Designing a nanobody against a bacterial toxin

The target was a bacterial toxin, possibly a single domain of it. The site lay mainly on helices that mix hydrophobic and acidic side chains, with strand and loop residues alongside.

Target sequence: MQSMWSSVPSNTYTLAPLAEIDLEEIWFYTFQTWSFAQADNYFRDLLATFEALGAGDRTGRDVDVRPGYLKCPVGSHMVYFRERKDCIEIIRVLHQWQDISQNL

Starting nanobody: QVQLVESGGALVQPGGSLRLSCAASGFDVGFSSMRWYRQAPGKEREWVAGIMFLGLYIKYEDSVKGRFTISRDDARNTVYLQMNSLKPEDTAVYYCAKLARNSDNSPALYWGQGTQVTVSS

Structure prediction before any mutation:
């Protein structure tokens, strides 16, 4: 059984430009609504999920309206991504009430 | 209005070092996602490094990992790219960029004018 006490960041996933902006907006919304500590913690949870998806420790489900895309829930958001040859690409991080056909 | 001014580009020998600077105005670099790009002659502009707002996430293109370091000085409103162990293939015009969103929800980059780095053997 192989040990997984560390992961190498960055080469397990990439962030599309809109996903980077989504993360910024989520951080500021969380900060304004609750606190810096909660914004920082939620942001770290999102990054940990990206690492887990890229490492194969978590799996996504198919996005019915967008073949080739996968999704994985984190808190109040859904992470949308696709698999690439060597990593995954995080495409969007959208609130679960957002219209997928308009935003994806 | 957003303005980015790169400086520090020079001619250096292989194995040398340079530090590029990107002086920003019209916005706060500490609350922005900032990137470095480079464009070699006849090639597409390519991403090199990024630092997300508040320094929460820093990432490098694989060929520069361990050699280049992105950082910022919030008091001077300036982003840096420290380049060590330079190689001839690092020769390019280096651009600083601010990541933003257009009104149509598409990604946008605000660019500086660039600074020339030449690594010659």
């Amino acid at each position: 059984m192989q040990s997984m006490w560390s992961s190498v960041p960055s080469n397990t996933y990439t962030l599309a430009p809109l996903a980077e902006i989504d993360l910024e907006e989520i951080w500021f919304y969380t900060f304004q609504t609750w606190s810096f500590a909660q914004a920082d913690n939620y942001f770290r949870d999102l990054l940990a999920t990206f690492e887990a998806l890229g490492a194969g420790d978590r799996t996504g489900r198919d996005v019915d309206v967008r073949p080739g895309y996968l999704k994985c829930p984190v808190g109040s958001h859904m992470v949308y991504f696709r698999e690439r040859k060597d990593c995954i690409e995080i495409i969007r991080v959208l609130h679960q009430w957002q219209d997928i056909s308009q935003n994806l | 209005q957003v303005q980015l001014v790169e400086s520090g580009g020079a001619l250096v020998q292989p194995g040398g070092s340079l530090r590029l600077s990107c002086a920003a105005s019209g916005f706060d670099v500490g609350f922005s996602s900032m990137r470095w790009y480079r464009q070699a002659p006849g090639k597409e502009r390519e991403w090199v490094a990024g630092i997300m707002f508040l320094g929460l996430y820093i990432k490098y293109e694989d060929s520069v990992k361990g050699r280049f370091t992105i950082s910022r000085d919030d008091a001077r409103n300036t982003v840096y790219l420290q380049m060590n162990s330079l190689k001839p293939e690092d020769t390019a015009v280096y651009y600083c960029a601010k990541l933003a969103r257009n009104s149509d929800n598409s990604p946008a980059l605000y660019w500086g004018q660039g600074t020339q780095v030449t690594v010659s053997s």

Each effect described here came from a computed assessment of a predicted interface, so neither structures nor outcomes were measured. Residues are numbered sequentially along each chain, not by an antibody scheme.

The first variant changed L to Y at position 56, in CDR2, where leucine rested against the target's W27 and F43. It ranked higher than the start and became the best design so far. Tyrosine kept both contacts, reached the target's R44 and hydrogen-bonded to its W27 and D40. A ring with a polar tip probably suited this partly aromatic, partly charged patch.

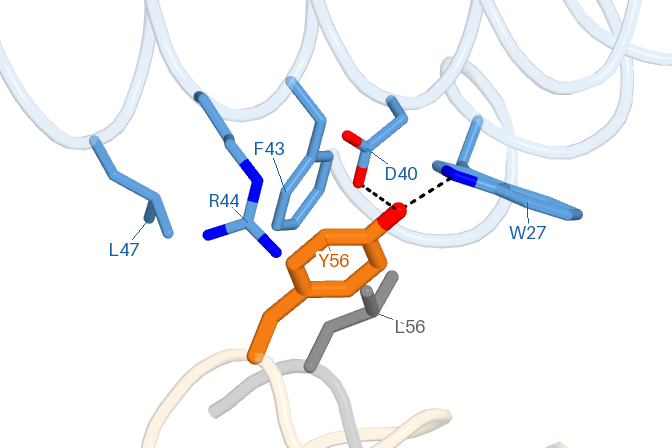
L to Y at position 56, with the old side chain gray, the new one orange, and target W27, D40, F43 and R44 blue. In every panel, a dashed line is a polar contact in that particular model; the text goes by what most predictions agree on, which may be fewer bonds.

Next came two CDR3 mutations, R to H at position 101 and S to V at position 106. Arginine lay against the target's I21 and formed salt bridges with its D22 and E25, near its like-charged R92; serine grazed target L18. The pair ranked lower. Histidine contacted only E25, with a hydrogen bond, and valine found no steady partner. The lost salt bridges were a plausible cause, though neither mutation was isolated.

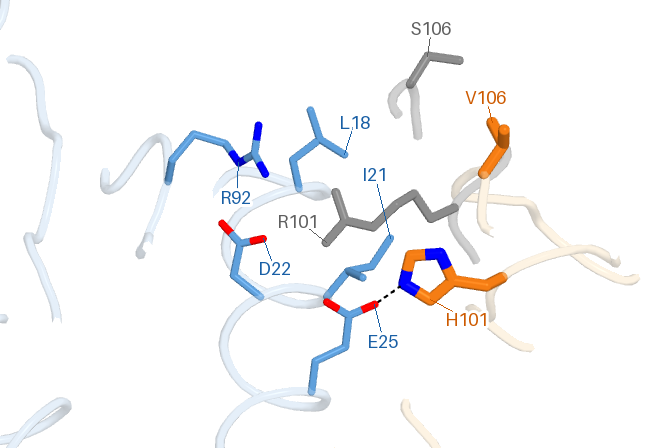
R to H at position 101 and S to V at position 106, with target L18, I21, D22 and E25.

In CDR2, F to P at position 53 replaced a ring that touched the target's L23, E24, W27 and F43. This ranked lower. Proline reached only E24, probably leaving the hydrophobic surface poorly covered.

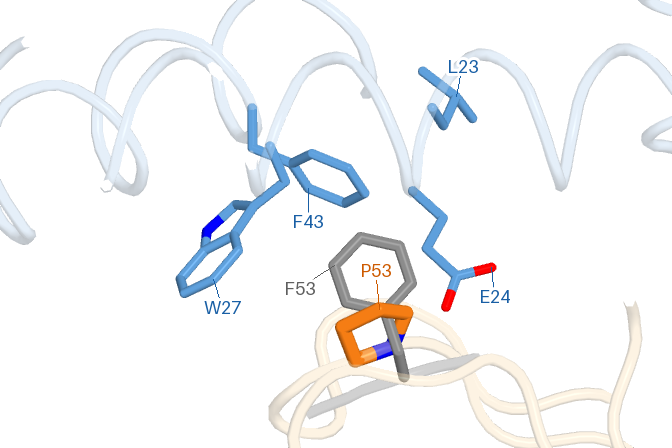
F to P at position 53, beside target L23, E24, W27 and F43.

Another variant combined L to R at position 54, in CDR2, with R to A at position 101. Leucine had touched target W27, while arginine had bridged target D22 and E25. The combination ranked lower. The new arginine met the target's W27 and F36 and paired with its D40, but alanine retained only target I21, and the binder's Y56 lost W27. Those losses may have outweighed the new salt bridge.

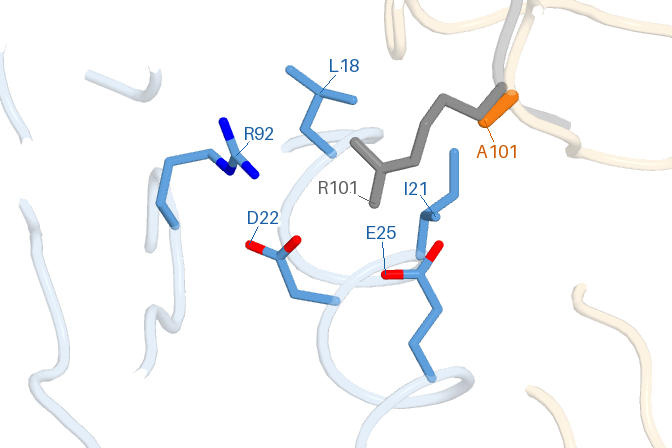
R to A at position 101, near target I21, D22 and E25.

Changing L to D at position 54 put an acid where leucine had met target W27. The design ranked far lower. Aspartate lay against target F43, and the binder's Y56 lost its hydrogen bonds to W27 and D40. A negative charge was probably costly in this aromatic, already acidic neighborhood.

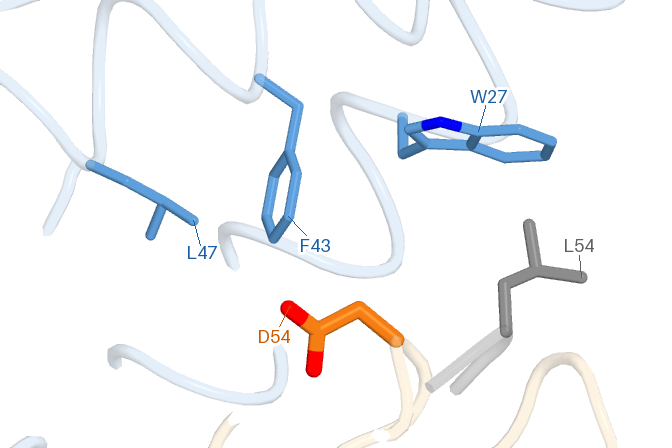
L to D at position 54, with target W27, F43 and L47.

The mutation Y to F at position 56 removed the hydroxyl from the residue that hydrogen-bonded to target W27 and D40. It ranked lower than the best design so far. The ring still touched the target's W27, D40 and F43, but the hydrogen bonds and the R44 contact were gone, suggesting that the hydroxyl mattered.

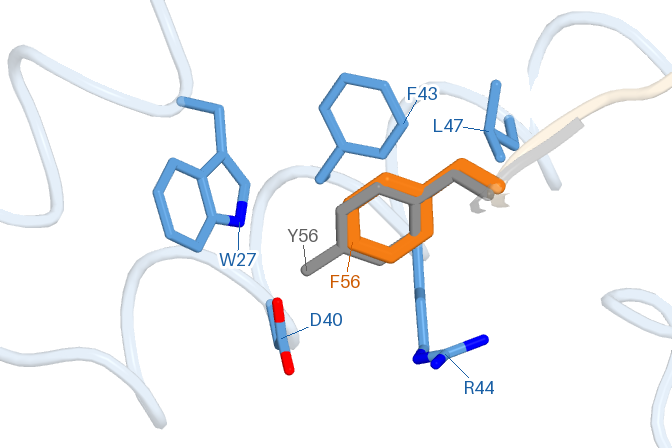
Y to F at position 56, among target W27, D40, F43 and R44.

With M to E at position 52, a CDR2 methionine lying against target E20 and F43 became an acid. This variant ranked far lower. It could not be placed reliably on the target, so its contacts were unknown; repulsion from E20 was one possible reason.

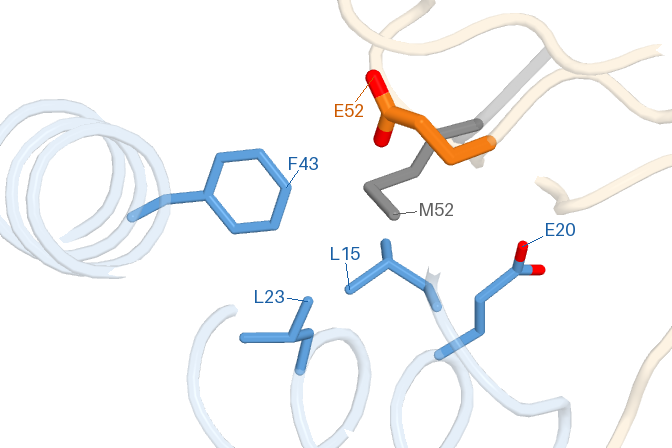
M to E at position 52, with target L15, E20, L23 and F43.

Then R to V at position 101 replaced, on its own, the arginine paired with target D22 and E25. The result ranked lower. Valine kept the contact with target I21 but formed no salt bridges, implying that hydrophobic contact alone was insufficient here.

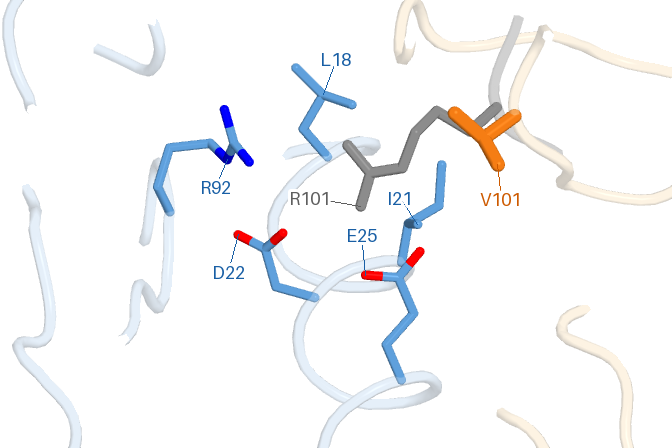
R to V at position 101, facing target I21, D22 and E25.

The next variant joined F to P at position 53 with N to G at position 105, in CDR3. Phenylalanine had covered the patch around target W27 and F43, while asparagine only brushed target L18 and N103. Together they ranked far lower. Proline again touched just target E24, glycine skimmed L18, and the binder's S33 gained a backbone hydrogen bond to E24. These contacts did not explain the larger drop than with proline alone.

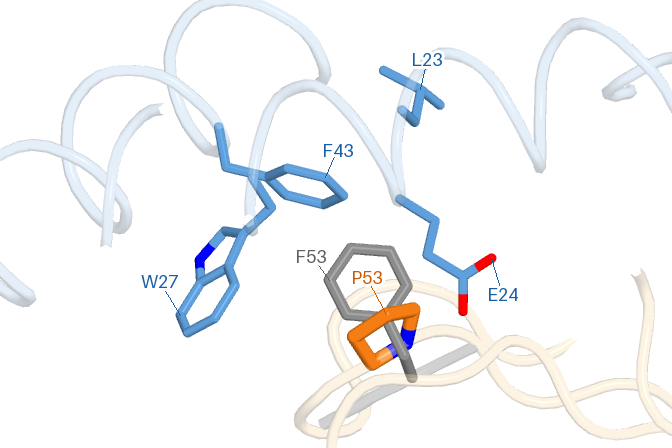
F to P at position 53, shown with target L23, E24, W27 and F43.

A single mutation, F to L at position 53, put a smaller hydrophobe where the ring had met target L23, E24, W27 and F43. It ranked higher and was carried forward with Y56. Leucine kept all but L23, which the binder's M52 picked up, while the binder's L54 reached target F36. Unlike proline, leucine apparently covered the aromatic patch while letting its neighbors settle.

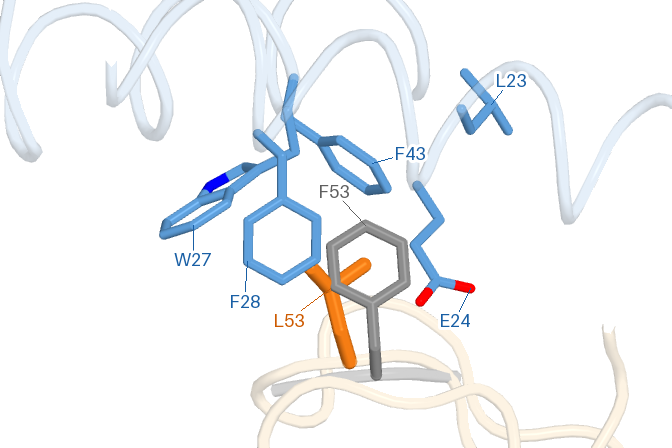
F to L at position 53, against target L23, E24, W27 and F43.

Two conservative mutations followed, Y to F at position 57, in CDR2, and R to K at position 101. Tyrosine had rested on target Y13 and L15, and arginine had paired with target D22 and E25. The variant ranked lower. The nanobody shifted: phenylalanine moved to target P9 and L47, lysine bridged E25 but not D22, and the binder's L53 lost target E24 and W27. Either mutation could have been responsible.

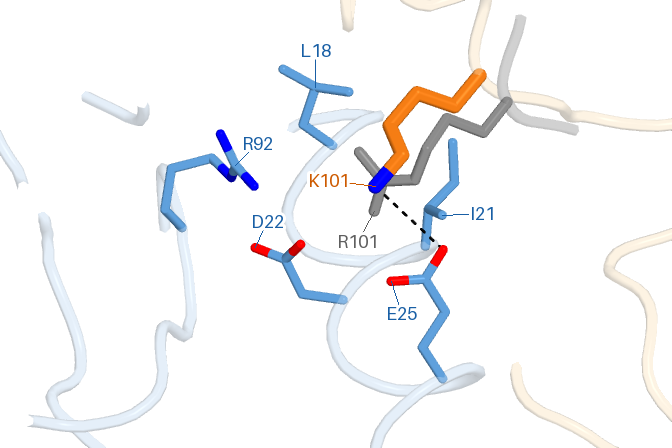
R to K at position 101, near target L18, I21, D22 and E25.

With the binder's L53 now present, Y to F at position 56 again altered the hydrogen-bonding partner of target W27 and D40. This time the design ranked far lower. Phenylalanine left all of tyrosine's partners and touched only target F36, so the hydroxyl may have helped hold the ring in place.

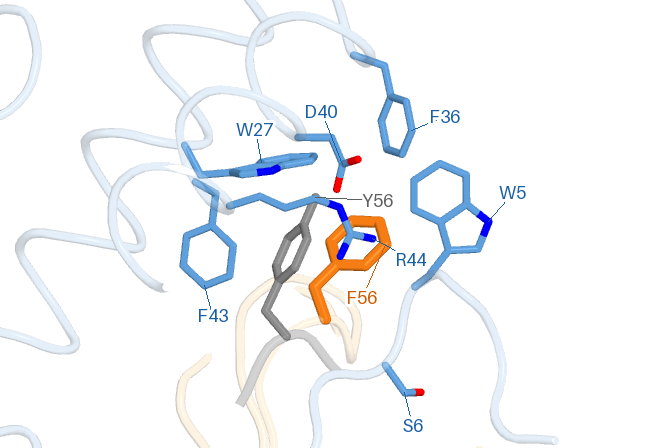
Y to F at position 56, with target W27, F36, D40, F43 and R44.

Another pair was F to Y at position 31, in CDR1, and N to G at position 105. Phenylalanine had leaned on target W27 and F28, and asparagine had grazed target L18. The pair ranked higher, and both mutations were kept. The new residues made the same contacts, while the binder's framework Y60 gained one with target P9. This left the gain largely unexplained, and neither mutation could be credited alone.

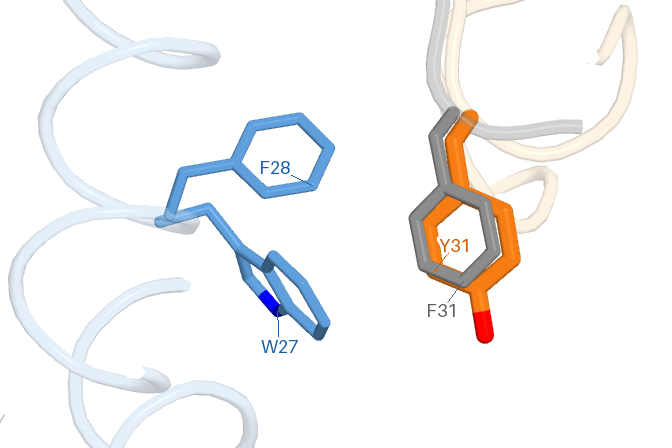
F to Y at position 31, beside target W27 and F28.

Changing Y to D at position 57 replaced the ring lying on target Y13 and L15. It ranked lower. Aspartate scarcely reached Y13, the nanobody shifted, and its M52 traded target E20 and L23 for L47. Removing the ring probably loosened the fit along the target's strand.

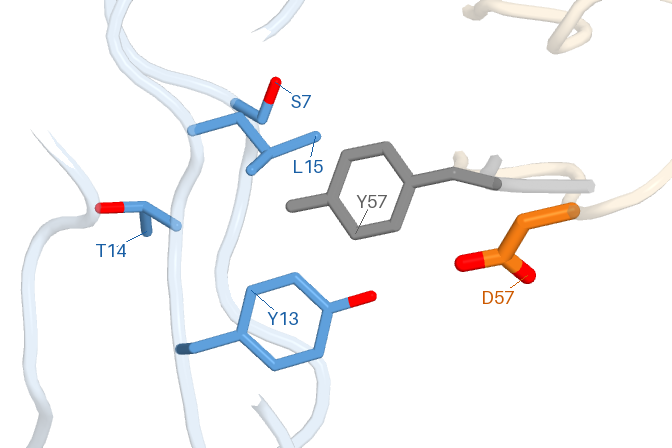
Y to D at position 57, alongside target Y13, T14 and L15.

In CDR3, A to E at position 108 altered a residue with no steady target contact. The ranking stayed about the same, and the mutation was not kept. Glutamate found no partner either, presumably staying in solvent.

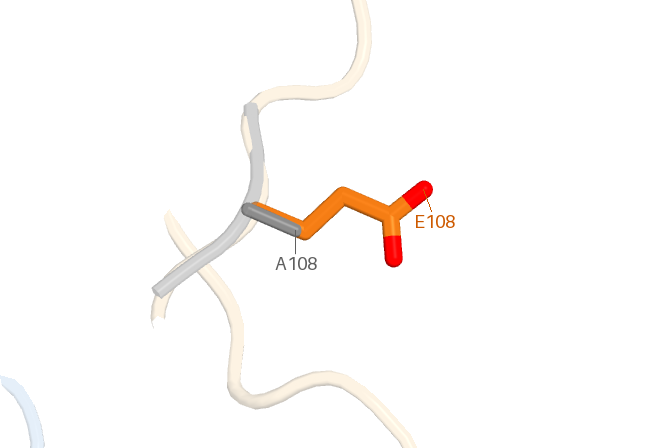
A to E at position 108, with no target residue close enough to draw.

A triple variant carried M to L at position 52, Y to D at position 57 and L to A at position 109. Methionine had touched target E20, L23 and F43, tyrosine had touched target Y13 and L15, and the CDR3 leucine had no steady partner. It ranked higher than the best design so far, and all three were kept. The new leucine nestled among target L15, E20, F43 and L47; aspartate hydrogen-bonded to Y13 despite the like charge of target E51 nearby; alanine made no lasting contact. The binder's S33 and R35 also gained backbone hydrogen bonds with target E24 and L15, respectively. Since aspartate alone had ranked lower, its effect seemed to depend on the accompanying mutations.

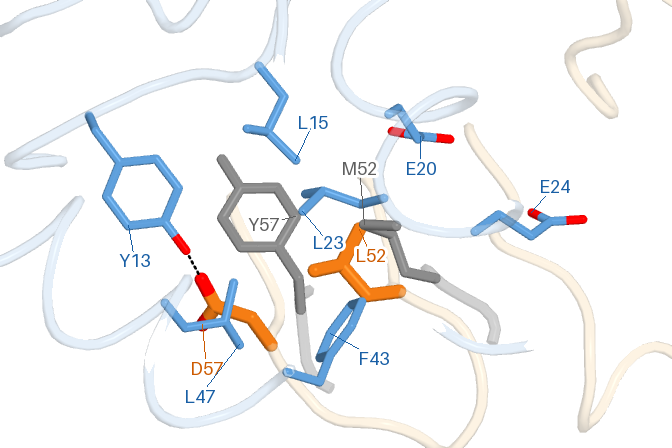
M to L at position 52 and Y to D at position 57, with target Y13, L15, E20, F43 and L47.

That variant was the best overall, ranking far higher than the start, with a confidently predicted interface. Its new residues were Y31, L52, L53, Y56, D57, G105 and A109.

Final nanobody: QVQLVESGGALVQPGGSLRLSCAASGFDVGYSSMRWYRQAPGKEREWVAGILLLGYDIKYEDSVKGRFTISRDDARNTVYLQMNSLKPEDTAVYYCAKLARNSDGSPAAYWGQGTQVTVSS

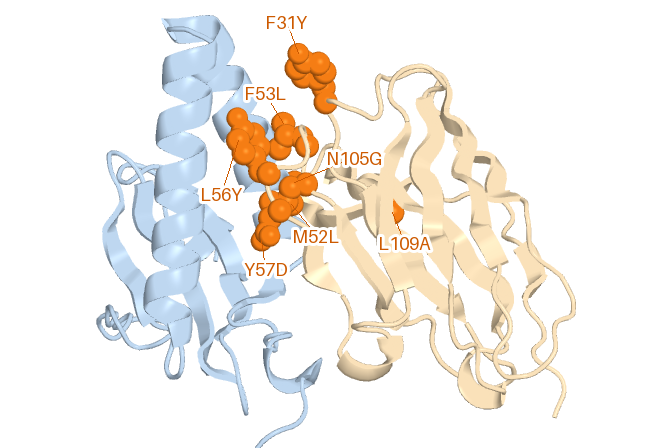
The final complex, with the target pale blue, the binder pale orange and side chains that differ from the start as orange spheres.

Overall, the predictions favored a hydrophobic CDR2, with leucines at binder positions 52, 53 and 54 covering the target's L15, W27, F36, F43 and L47. They favored tyrosine at 56 for hydrogen bonds to target W27 and D40, and arginine at 101, the only residue tried there that bridged both target D22 and E25. Around this core, an aromatic residue at 31 covered target W27 and F28, and the binder's R35, K59 and K98 paired with target E20, E51 and E24, respectively, although those three were never varied. The predictions disfavored acids at binder positions 52 and 54, proline at 53, phenylalanine at 56, replacing the arginine at 101, and introducing aspartate at 57 on its own.